# Substitutions in a minibinder against a tick transposon protein

Our target was a tick transposon protein from Ixodidae.

Target sequence: MKKTLNLPFLTTRRLISRLCLFHKIFYDNETLKQSLFIPPAYISTRLDHHLKIGVPCSNTNLYFGSFLQKTSVDWNSLPAGIVSTKELEKFKSALANHFY

Starting minibinder: SKRRKLRIMREAVEEVLKEMQGIEDEEEIEEAVEETEEVVEEALEEVDPSLSEEEVYHKLIKKAIKQLAKIYPDEFSEDDADLEGYLSLFILMQ

The predicted pose of the binder on its target:
Amino acid sequence: MKKTLNLPFLTTRRLISRLCLFHKIFYDNETLKQSLFIPPAYISTRLDHHLKIGVPCSNTNLYFGSFLQKTSVDWNSLPAGIVSTKELEKFKSALANHFY
Amino acid sequence: SKRRKLRIMREAVEEVLKEMQGIEDEEEIEEAVEETEEVVEEALEEVDPSLSEEEVYHKLIKKAIKQLAKIYPDEFSEDDADLEGYLSLFILMQ
């Protein structure tokens, strides 16, 4: 039987999984990174981290366009220290500490 | 080929069960994967050969999600857009 804590545990686990998938693309799959992630139109030095991404709407002829848009917002909202973590397992642990 | 598509779909379902749902019992995972693969294989045999590879995978993903919703009705729904997107992107990375 699965337990639910504070936030819906399933929702938080799914958020972390989505961000880990983005992490794999961002750091380990340059071809998909270039295809799916574009430079953002603007990066605020006050409000944004330097690894902010843009997601082209026209690339959403695939069945995951809204997923990309939703998850890019979540990625762009991460603290700079977390998003700059290159090792996937350390990134995943940092996300768990951040969201749980 | 059909064998490759089935292998990729099995890996995608296994990934979802392990990573998104956090299921650690390997026997539970294998049972759910086998049940889902049977539905996916049936769908693959019936797919219109004129469909693109992307369209084929989308049909397989919809069948897999429907089966997962039957196995785990509290965890999945047939209209799970986040799961559909996750699977689609995972498969593209393969």

Every structure and outcome here was computed, and none was measured in an experiment.

## Round 1: E19Q

We began in the binder's first helix, where E19 formed a salt bridge with target K92 and a backbone hydrogen bond with target S17. With E19Q, the binder was predicted to grip about the same. Glutamine kept the S17 bond and hydrogen-bonded to K92, so the charge seemed dispensable. The starting design remained the current lead.

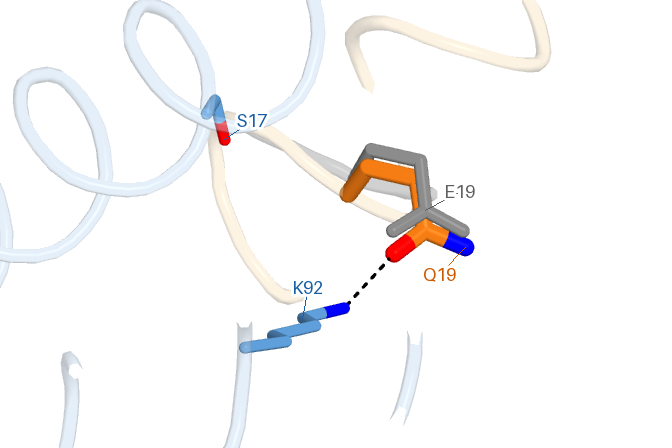
E19Q beside target S17 and K92, with the old side chain gray, the new one orange and target residues blue. Throughout, dashed lines are the polar contacts of just the one model drawn; the description keeps to bonds found in a majority of the models.

## Round 2: A81D

Binder A81, in helix 4, had no lasting contact with the target. The modelled interface after A81D was plausibly as stable as before. Aspartate found no partner either, which probably explains why, and we kept alanine.

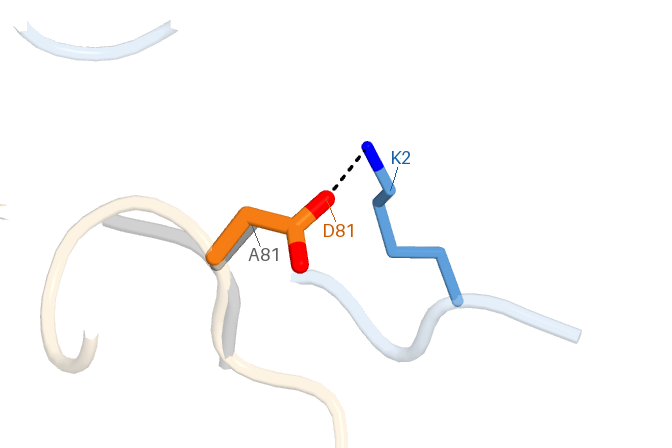
A81D, shown with target K2.

## Round 3: E54M+G85W

In helix 3, binder E54 rested against target Y63, while binder G85 in helix 4 grazed target F64 and F67. For predicted binding, E54M+G85W was harmful.

Tryptophan lay against both phenylalanines and hydrogen-bonded to the Y63 backbone. But methionine let go of Y63, and binder Y86 lost target R18 and F67. The large ring may have displaced its neighbour, though we could not separate the two substitutions.

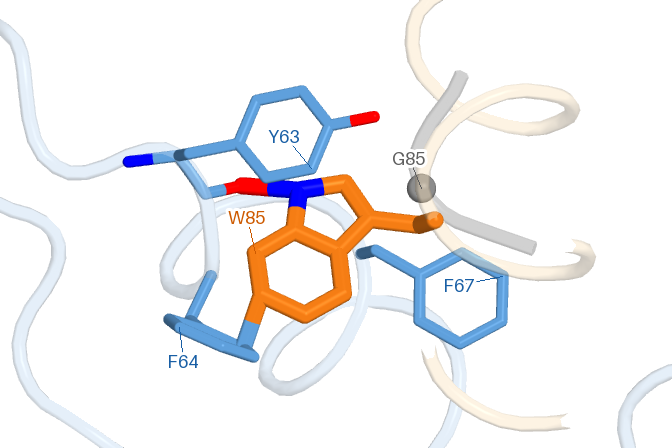
G85W with target Y63, F64 and F67.

## Round 4: G85D+F90N

Here the same glycine changed along with binder F90, which only brushed target L21. With G85D+F90N, the computed grip was about the same.

Aspartate met target F64 and F67 and hydrogen-bonded to the F67 backbone, while asparagine stayed peripheral. Binder Y86 again lost target R18 and F67, but binder D82 gained a salt bridge to target R14. Gains and losses may have cancelled, and the current lead stood.

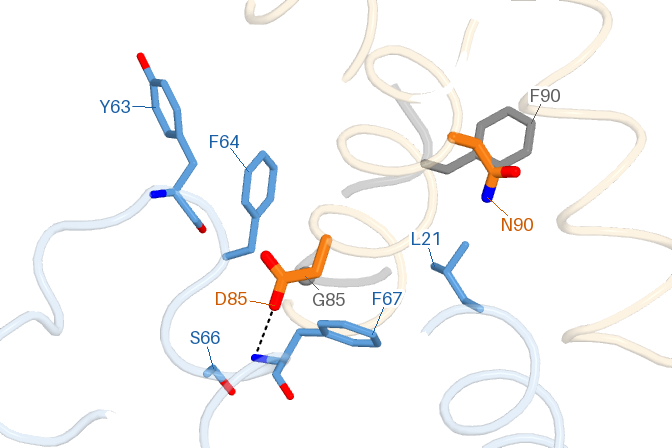
G85D+F90N with target L21, Y63, F64, S66 and F67.

## Round 5: E54D+E84K

Both of these binder glutamates lay near target Y63, E54 leaning on it and E84 just reaching it from helix 4. After E54D+E84K, the predicted interface was plausibly as stable as before. The shorter aspartate lost the tyrosine while lysine settled against it, perhaps an even trade. We did not keep the pair.

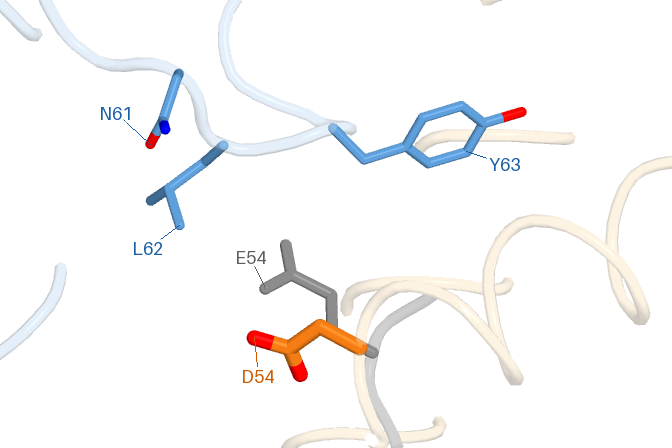
E54D with target N61, L62 and Y63.

## Round 6: M20Y+Q21M

Back in helix 1, binder M20 touched target R14 and S17, and binder Q21 hydrogen-bonded to R14. For modelled binding, M20Y+Q21M was inconsequential. Tyrosine held only R14, and methionine skimmed target R13. The lost contacts apparently mattered little, or were offset by new hydrophobic ones from helix 4.

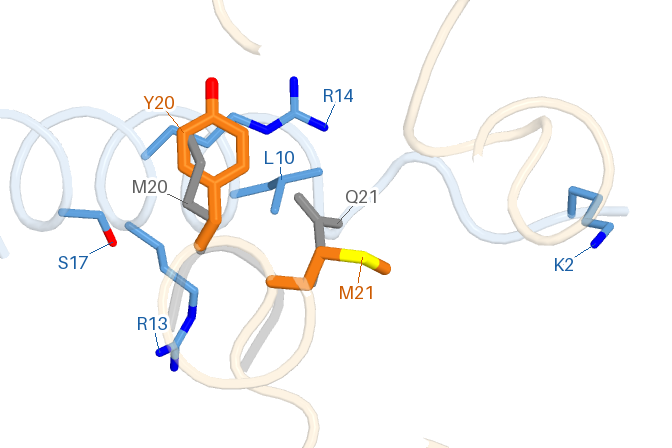
M20Y+Q21M with target K2, L10, R13, R14 and S17.

## Round 7: H58E

Binder H58, in helix 3, also sat against target Y63. With H58E, the binder was expected to hold on about as well. Glutamate made only a glancing contact with target N61, and binder E54 lost Y63 too. Binder E84 took up that ring, possibly compensating.

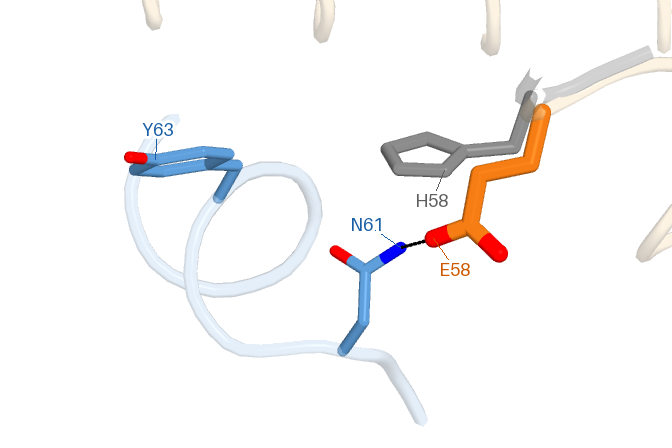
H58E with target N61 and Y63.

## Round 8: E54H

Next, binder E54, a partner of target Y63, changed alone. The computed interface after E54H was plausibly no more or less stable. Histidine scarcely reached the tyrosine, suggesting that this contact contributed little. Our current lead was still the starting design.

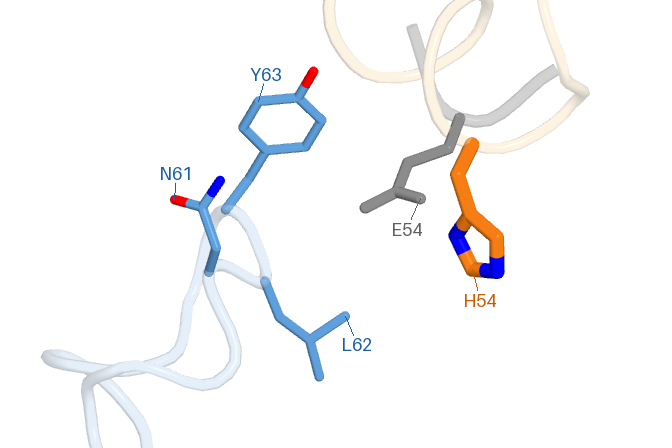
E54H with target N61, L62 and Y63.

## Round 9: G85L+S88L

These small helix 4 residues faced aromatic rings, G85 lightly touching target F64 and F67, and S88 resting on F64. For predicted binding, G85L+S88L was harmful.

Both leucines met F64, and L85 also met F67. Elsewhere, binder E19, E54 and L92 lost their interactions with target S17, Y63 and L32, respectively. The added bulk may have shifted the binder, so a hydrophobic patch need not reward more hydrophobic side chains.

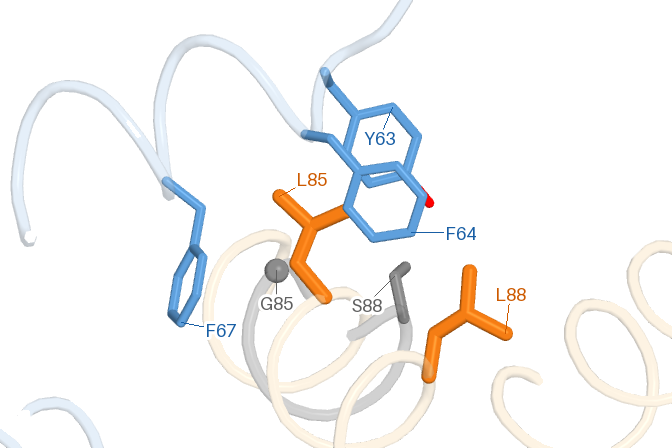
G85L+S88L with target Y63, F64 and F67.

## Round 10: E19D+L89F

Binder E19 linked target S17 and K92, while binder L89 in helix 4 nestled among target L21, I25, F64 and F67. With E19D+L89F, the binder gripped worse in the prediction.

Aspartate kept the K92 salt bridge and hydrogen-bonded with target R13 and S17. Phenylalanine reached further, to target F22, L36 and L68, while binder Y86 lost target R18. The contacts gave no clear explanation, although the ring might have been too large for its site.

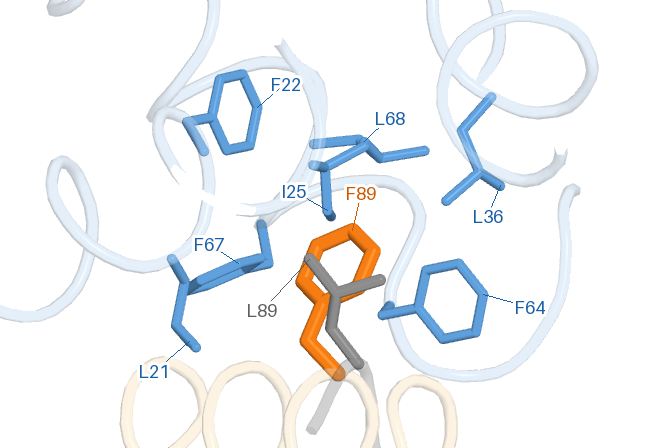
L89F among target L21, F22, I25, L36, F64, F67 and L68.

## Round 11: Y86L+L92V

On helix 4, Y86 spanned target S17, R18, L21 and F67, and L92 touched target L32 and F64. The modelled interface after Y86L+L92V was plausibly less stable.

Valine kept the same partners, but the new leucine held only R18 and F67, and binder E19 lost its bonds to target S17 and K92. We might suspect the loss of tyrosine's reach, though neither substitution was tested alone.

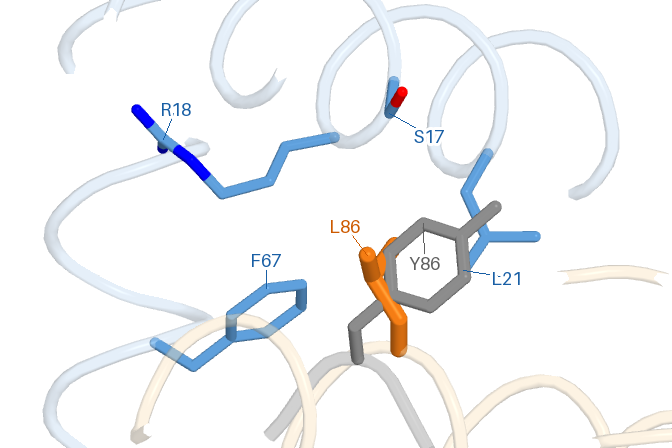
Y86L with target S17, R18, L21 and F67.

## Round 12: S88H

Now binder S88, which rested on target F64, changed by itself. For predicted binding, S88H was beneficial. Histidine touched target Y63 as well as F64, whereas the earlier leucine had reached only F64. Spanning both aromatic rings was the likely advantage, and this design became the current lead.

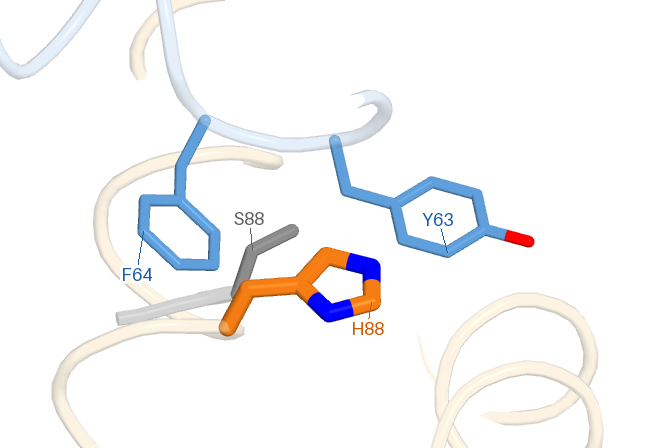
S88H with target Y63 and F64.

## Round 13: E75W+G85M

In the current lead, loop residue E75 made a backbone hydrogen bond with target R14, and G85 grazed target Y63, F64 and F67. With E75W+G85M, the computed grip was far worse.

Tryptophan touched target L5, and the R14 bond was gone. Methionine pressed against the aromatic patch, but binder E54 and H58 came off Y63, and binder D82 no longer lay against target K70. Crowding at position 85 would fit the earlier rounds, although the loop substitution could also have been responsible.

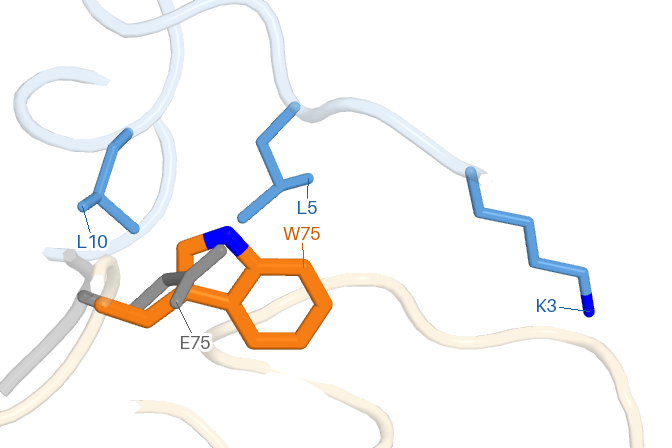
E75W with target K3, L5 and L10.

## Round 14: H88R

Binder H88 lay across target Y63 and F64. After H88R, the predicted interface was plausibly as stable as before. Arginine reached both rings too, suggesting that the span mattered more than histidine itself. The current lead kept H88.

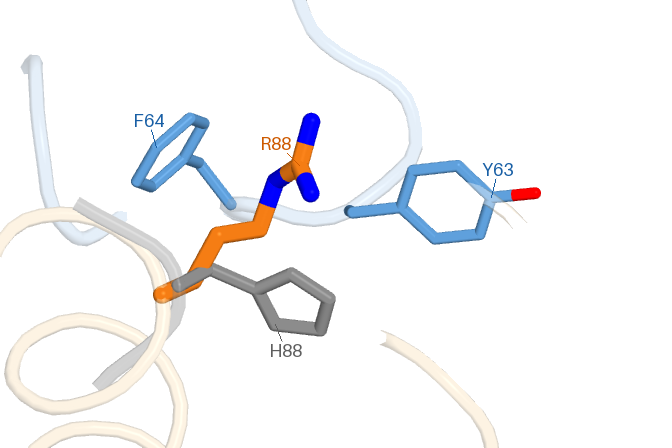
H88R with target Y63 and F64.

## Round 15: Q21L+E84K

In the current lead, Q21 only skirted target L10, R13 and R14, and E84 had no steady partner. For modelled binding, Q21L+E84K was beneficial.

Leucine found L5 and L7 in the target's N-terminal loop, and lysine lay along target Y63. Binder D82 also gained salt bridges to target R14 and R18. Since E84K had made no clear difference alongside E54D, the new hydrophobic contact is a tempting explanation, but that was a different background. We carried both substitutions forward.

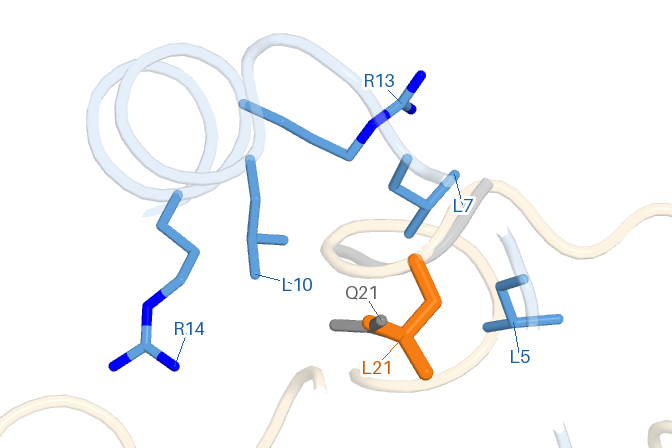
Q21L with target L5, L7, L10, R13 and R14.

## Round 16: D80S+M93A

Binder D80, in a loop, formed a salt bridge with target R14, and binder M93 in helix 4 covered target L21, K24 and I25. With D80S+M93A, the binder was predicted to grip far worse.

Serine had no lasting partner, alanine merely brushed target N29 and L32, and binder D82 lost its bridges to target R14 and R18. Charge pairing and hydrophobic cover disappeared together, and either could have driven the drop.

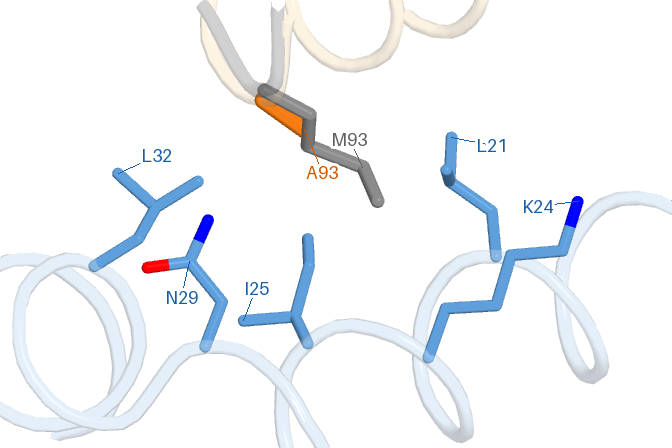
M93A with target L21, K24, I25, N29 and L32.

## Round 17: L21S+K84Y

The binder's own L21 sat against target L5 and L7, and its K84 against target Y63. The computed interface after L21S+K84Y was plausibly less stable.

Tyrosine kept Y63, but serine exchanged the leucines for a backbone hydrogen bond with target R13, and binder E15 lost its salt bridge to target K24. This again pointed toward a useful hydrophobic contact at binder position 21, without isolating it.

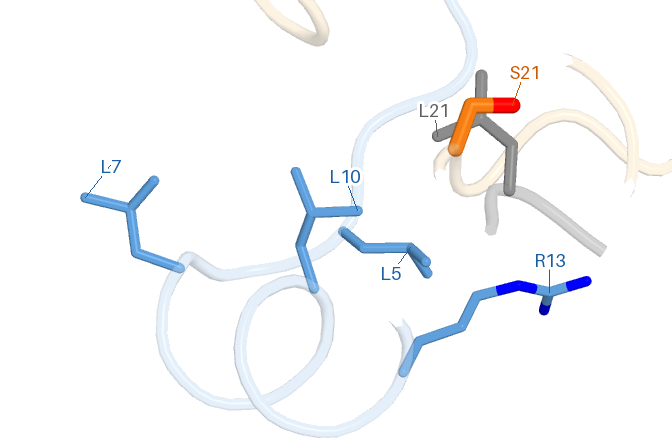
Binder L21S with target L5, L7, L10 and R13.

## What this target wants from a binder

The best design carried Q21L+E84K+S88H, and its predicted binding was far better than that of the starting design.

Final sequence: SKRRKLRIMREAVEEVLKEMLGIEDEEEIEEAVEETEEVVEEALEEVDPSLSEEEVYHKLIKKAIKQLAKIYPDEFSEDDADLKGYLHLFILMQ

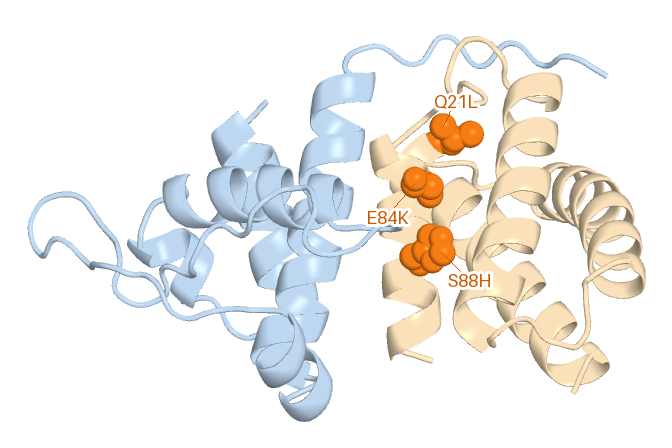
The final complex, with the target pale blue, the binder pale orange and the side chains of Q21L+E84K+S88H as orange spheres.

So what should we take away? The predictions favored a binder whose helix 4 laid Y86, L89, L92 and M93 over the hydrophobic surface around target L21, I25, L32, F64 and F67. At binder position 88 they favored histidine or arginine, each able to span target Y63 and F64. They also preferred, as a pair, leucine at 21 against target L5 and L7 and lysine at 84 beside target Y63. Acidic binder residues at 80 and 82 complemented target R14, R18 and K70, while binder positions 19, 54, 58 and 81 tolerated the single substitutions tried.

The cautions all came from paired substitutions, so they are less certain. The predictions favored avoiding bulky hydrophobic residues at binder position 85, phenylalanine at 89, tryptophan at 75, serine at 21 or 80, and smaller side chains at 86, 92 and 93. More than once, a larger side chain gained contacts while others across the interface were lost, and the design fared worse.